# Side-chain swaps in a minibinder against a Flavobacteriaceae copper chaperone

The binder covers a patch of loops, strands and helix ends on a copper chaperone from Flavobacteriaceae, whose sequence here may be one domain of the protein.

Target: MRTTFEFQPKKSGINERALLDKLHNLPNIWNTTLDMDNASISFEYLTTSDLEVVRRELHELGCSVINDTGRFDIPENHP

Starting design, 73 residues: SYSKKELEAFYREVLSMFENYAKKRGAESKSEIEAAGANFLAILMDDLGGDEEELKEVAREATEDAIEIMLAS

Predicted starting complex, target first:
């Protein structure tokens, strides 16, 4: 599945290569695209738990996720 | 229930997800690709949850087909 996170960049800016390298090393994340003009990052993921891993990594790099604008291309399973 | 279009979109999504999953793990031999398929499907089935039987059947079918595609290439 593919999604996009919008984030608040830290005041000193971010190391874009370090961010992309970090996400590239996550086992269930692929095809990452960073758009600094819109302060957003798009990626493909395996499970919903992988979304929280990405959120944590962004937070650790000083990039707080503001909005999760993407979702599954299919309906989520909800009782 | 899901429409035919929704199930077809999910099928194609699972094909793509498995290819990426297996490539990232460096699965190349038949046994490695088949083992990756079993692990991938177990993870995906768990994420779908308890009442998505239509999606689970499509996921199984798409994973089996993706294995065959990788082995044929």
């Amino acid at each position: 599945m593919r999604t996009t996170f919008e984030f608040q960049p830290k005041k000193s800016g971010i190391n874009e290569r370090a961010l992309l390298d970090k996400l590239h090393n996550l086992p269930n994340i692929w095809n990452t695209t960073l758009d600094m003009d819109n302060a957003s990052i798009s990626f493909e993921y395996l499970t919903t738990s992988d979304l929280e891993v990405v959120r944590r990594e962004l937070h650790e790099l000083g990039c707080s996720v503001i909005n999760d604008t993407g979702r599954f291309d299919i309906p989520e399973n909800h009782p | 229930s899901y429409s035919k279009k929704e199930l077809e979109a999910f099928y194609r999504e699972v094909l793509s997800m498995f290819e990426n999953y297996a490539k990232k793990r460096g699965a190349e031999s038949k046994s490695e690709i088949e083992a990756a398929g079993a692990n991938f499907l177990a993870i995906l089935m768990d994420d779908l949850g308890g009442d998505e039987e239509e999606l689970k059947e499509v996921a199984r079918e798409a994973t089996e087909d993706a294995i065959e595609i990788m082995l044929a290439s």

The binder's first helix lies across target M1, W30, L46 and the loop around P27. Its second helix meets target L46 to T48, and outlying residues reach the target's C-terminal tail. All structures and outcomes here are computed, and none is measured. Each variant makes one or more swaps in the running best binder, initially the starting design, and is compared with it.

1. F10L shrinks a first-helix residue that rests against target I74. The model expects binding to hold, and the swap is not kept. Leucine has no steady target contact, while binder R25 gains packing against target P27. The ring's contact with the tail appears dispensable.

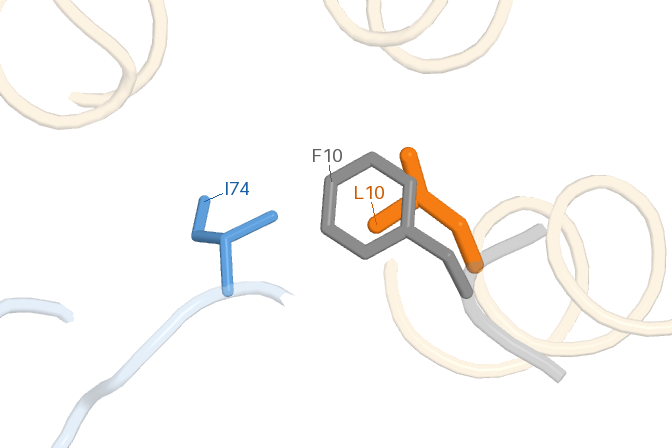
F10L beside target I74, with the old side chain gray, the new one orange and target residues blue. Throughout, dashed lines are the polar contacts of just the one model drawn; a bond that most other predictions lack is treated as absent in the text.

2. K24E reverses the charge of a first-helix lysine that hydrogen-bonds to the backbone of target H24, L26 and I29 and lies against P27. The variant shows far poorer predicted binding. The model cannot place it reliably, probably because glutamate cannot donate hydrogen bonds to the backbone carbonyls that suit lysine's ammonium group.

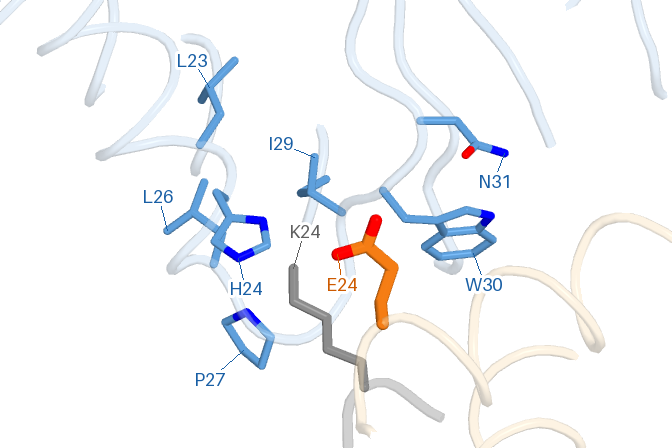
K24E with target H24, L26, P27 and I29.

3. E6S shortens a first-helix glutamate that only grazes target P75. Predicted binding to the target is about unchanged, and the starting design stays. Serine brushes target E76 and binder F10 loses its contact with target I74, again suggesting that the tail contributes little.

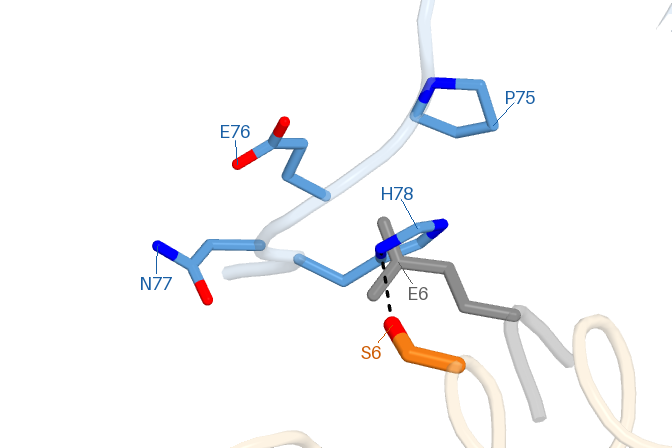
E6S near target P75, E76, N77 and H78.

4. Y2F, Y21Q, K24M and D51S come together. Binder loop residues Y2 and D51 touch target P75 and, faintly, N77, respectively. On the first helix, Y21 covers target L46 and K24 bonds to the target backbone. The model expects binding to fall sharply and finds no dependable arrangement. Losing the lysine's hydrogen bonds is a plausible cause, but no swap is isolated.

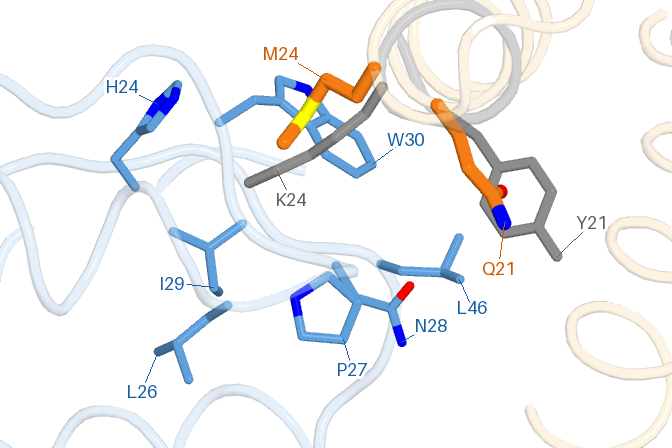
K24M and Y21Q laid onto the earlier design's pose, with target H24, P27, W30 and L46.

5. K5R, N20Q and Y21F alter the first helix, and I43L the second. Binder K5 has no steady target contact, N20 lies against target W30 and hydrogen-bonds to E44, and binder Y21 and I43 both meet target L46. The variant shows better predicted binding and becomes the running best, with all four swaps carried forward. Binder R5 stays free, Q20 keeps only the contact with target W30, and binder F21 and L43 still meet target L46, which binder M17 leaves. A better nonpolar fit around that leucine is possible, but the contacts do not single out a cause.

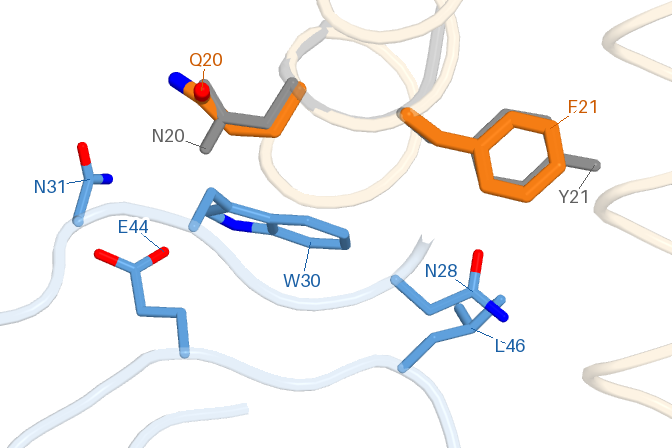
Y21F and N20Q with target W30, E44 and L46.

6. Q20N restores the original residue where glutamine rests on target W30. Modelled binding to the target is about the same, so Q20 stays. Asparagine keeps the packing, bonds to target E44 and adds a backbone hydrogen bond to W30, while binder E52 gains contact with target E76. Either amide seems to serve, so N20Q is unlikely to explain the preceding gain alone.

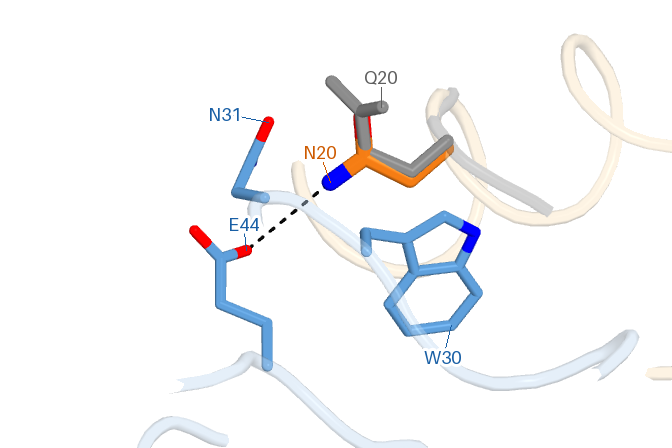
Q20N with target W30, N31 and E44.

7. M17R puts a charge on the first helix where methionine nestles against target M1 and W30. The model expects binding to fall steeply. No reliable complex emerges, probably because a bulky charged group is costly to bury among these nonpolar side chains.

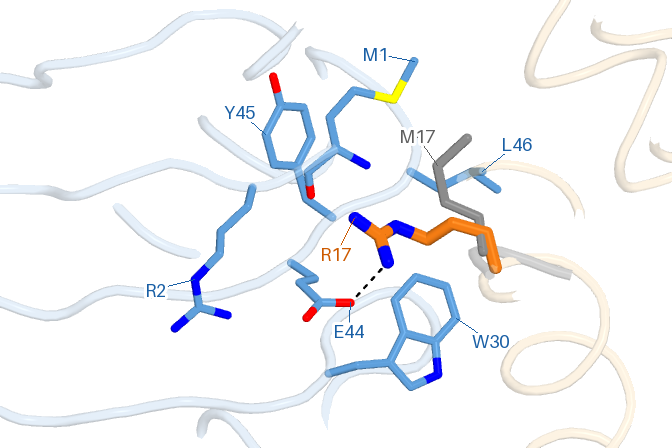
M17R with target M1, W30 and L46.

8. D47H replaces a second-helix aspartate that sits against target T47 and T48 and hydrogen-bonds to the latter's backbone and side chain. The variant shows much poorer predicted binding, and its placement is uncertain. A compact carboxylate can accept bonds from both an amide and a hydroxyl, an arrangement that histidine likely cannot reproduce.

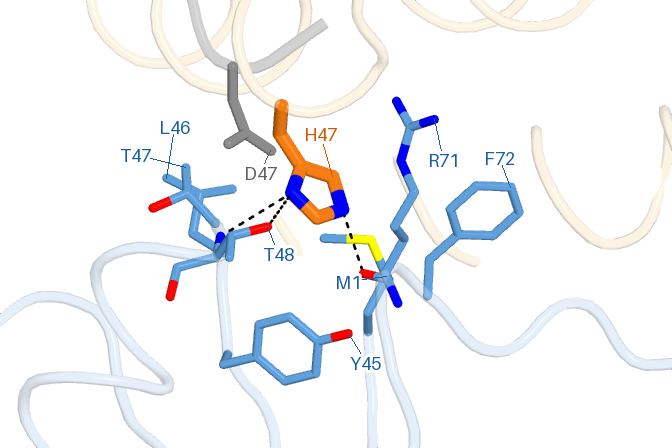
D47H with target L46, T47 and T48.

9. Y2H, E6K, M17L and R25Q are combined. Binder Y2 and E6 touch target P75, binder M17 meets target M1 and W30, and first-helix R25 hydrogen-bonds to target N28 and the P27 backbone. Predicted binding to the target is greatly reduced. Binder K6 and L17 preserve the packing, but H2 and Q25 lose steady contact. Binder Q20 gains bonds to target N31 and E44, and binder F21 reaches target W30. The lost arginine bonds may outweigh these additions, although the combination leaves that open.

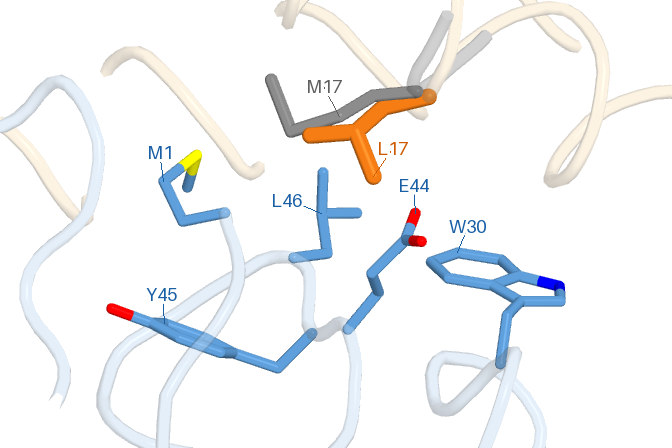
M17L with target M1, W30 and L46.

10. Y2R replaces the loop tyrosine lying on target P75. The model expects binding to hold, and tyrosine is retained. Arginine merely skims target E76 and N77, so the packing against proline seems to matter little.

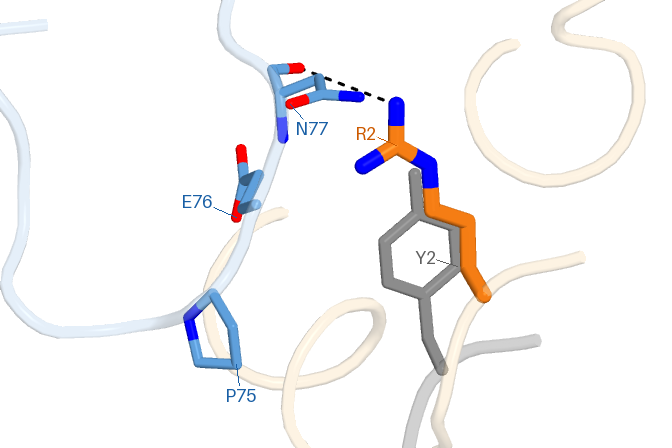
Y2R near target P75, E76 and N77.

11. R25I puts a branched nonpolar residue in place of the arginine bonded to target N28 and the P27 backbone. The variant shows far poorer computed binding and no trustworthy placement. Isoleucine lacks arginine's reach and donor groups, and this single swap supports the inference that those bonds anchor the binder.

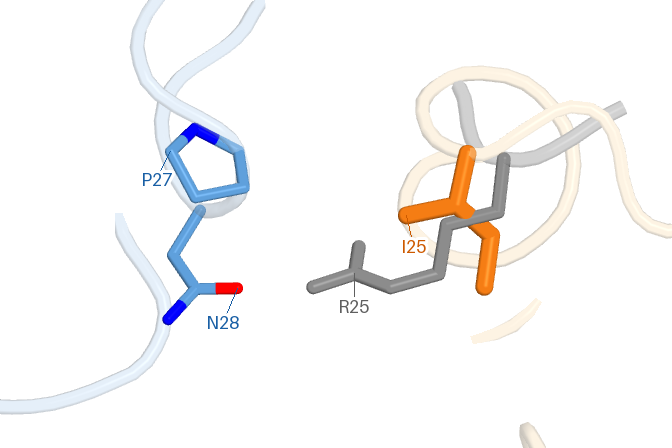
R25I with target P27 and N28.

12. S16H enlarges a first-helix serine that has no lasting contact with the target. Predicted binding improves, and the swap enters the running best. Histidine both hydrogen-bonds to target E44 and lies against it, apparently spanning a gap that serine is too short to cross.

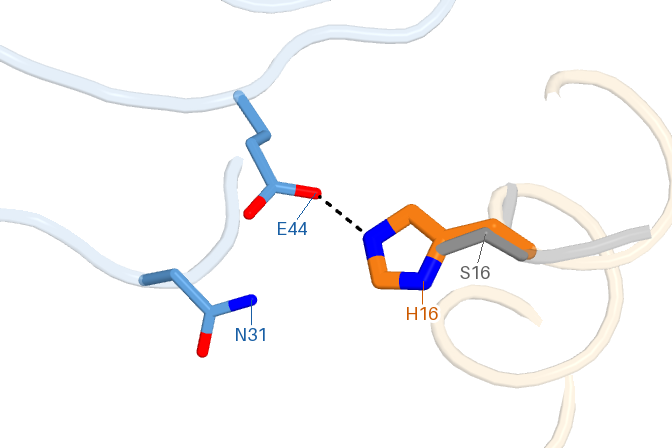
S16H with target N31 and E44.

13. E13D, H16K, R25K and D51Y are made together. First-helix E13 touches target M1 and bonds to its backbone, binder H16 engages target E44, binder R25 holds target P27 and N28, and binder D51 is free. The model expects binding to fall a long way. Binder D13 loses target M1 and sits near the like-charged target D73, while binder K25 has no stable partner. Binder K16 forms a salt bridge and Q20 a hydrogen bond with target E44, and binder Y51 meets target I74 and N77. The losses at positions 13 and 25 probably dominate, though their shares are unknown.

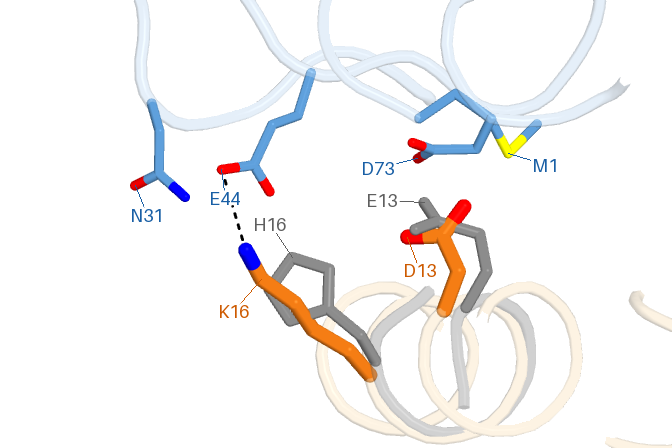
E13D and H16K with target M1, N31, E44 and D73.

14. K24R keeps the charge of the lysine that bonds to the backbone of target H24, L26 and I29 and now lies against both P27 and W30. The variant shows poorer predicted binding. Arginine retains those contacts except the one with target W30, suggesting that its broad, flat head fits less snugly.

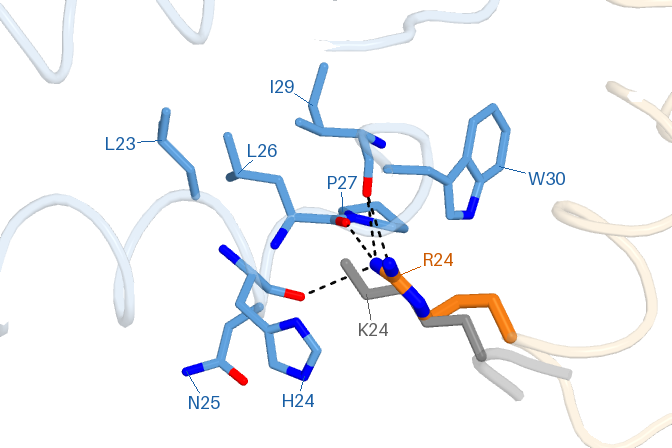
K24R with target H24, L26, P27, I29 and W30.

15. E52D shortens a binder loop residue that now has no steady target partner. Computed binding to the target is essentially unchanged, and the swap is not adopted. Aspartate finds no partner either, consistent with a position outside the main interface.

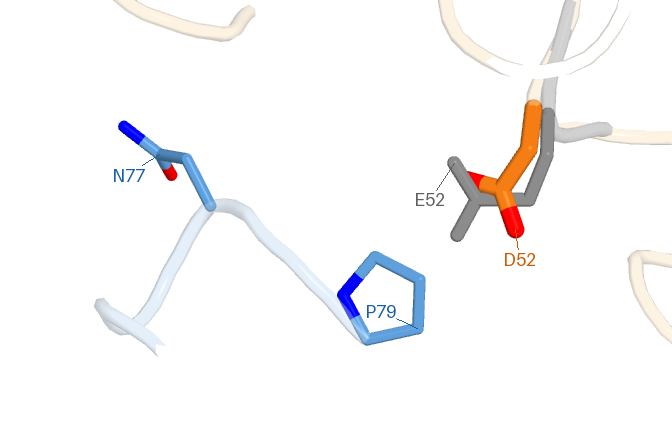
E52D near target N77 and P79.

16. D51E lengthens the neighbouring loop residue, also without steady target contact. The model expects binding to hold, and the running best stands. Glutamate remains free, and a new contact between binder Y2 and target N77 brings no evident benefit.

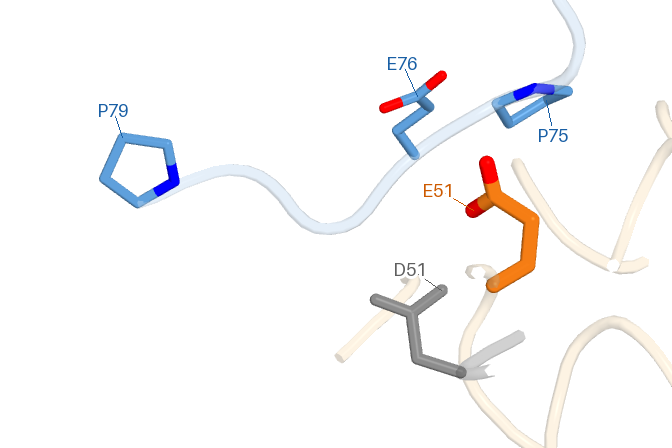
D51E near target P75, E76 and P79.

17. E13M, M17I, R25F and F40W span both contacting helices. Binder E13 bonds to target M1, and binder M17 now only grazes target M1, W30, Y45 and L46. Binder R25 bonds to target P27 and N28, and second-helix F40 rests on target L46. The variant shows far poorer predicted binding, with no convincing docked arrangement. Removing the arginine fits the earlier losses at position 25, but any of the other swaps may contribute.

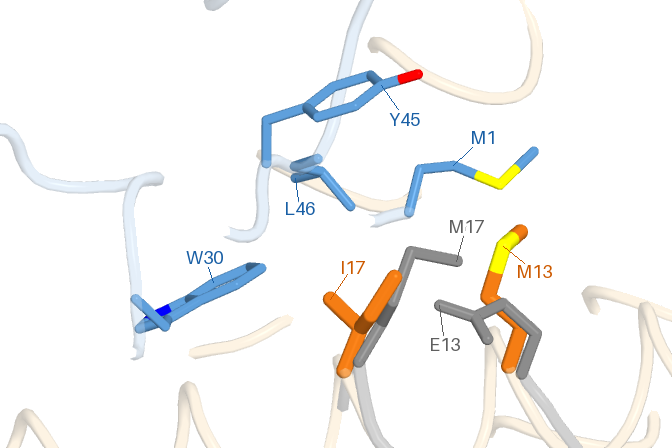
E13M and M17I laid onto the earlier design's pose, with target M1, W30, Y45 and L46.

The overall best is variant 12, which carries K5R, S16H, N20Q, Y21F and I43L. It is predicted to bind far better than the starting design, and its interface is modelled with confidence.

Final design: SYSKRELEAFYREVLHMFEQFAKKRGAESKSEIEAAGANFLALLMDDLGGDEEELKEVAREATEDAIEIMLAS

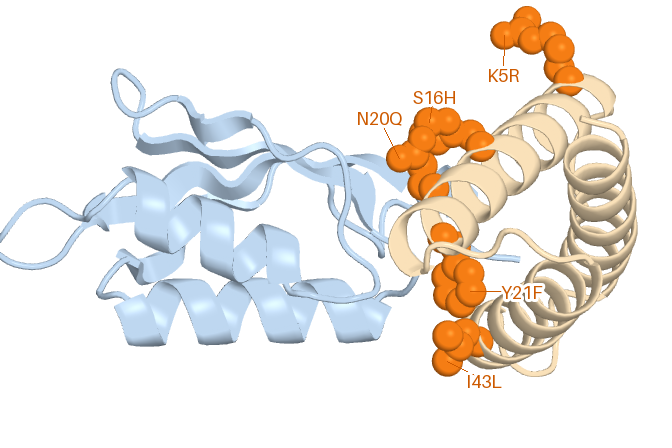
The whole final complex, with the target pale blue, the binder pale orange and side chains that differ from the start as orange spheres.

Against this target, the predictions favor hydrogen-bonding anchors on either side of a nonpolar centre. On one side, binder K24 and R25 donate bonds to the target backbone around P27, with R25 also reaching target N28. On the other, binder D47 offers a small carboxylate to target T48. Between them, hydrophobic binder F21, F40 and L43 surround target L46, and either glutamine or asparagine at binder position 20 covers target W30. Histidine is favored over serine at binder position 16, facing target E44. Binder E13 at target M1 seems worth keeping, although it is never changed alone.

The predictions disfavor arginine in the nonpolar site at binder position 17, histidine at 47, and replacing binder K24 or R25, where keeping the charge appears insufficient. Single swaps at binder positions 2, 6, 10, 51 and 52, near the target's tail, make little predicted difference.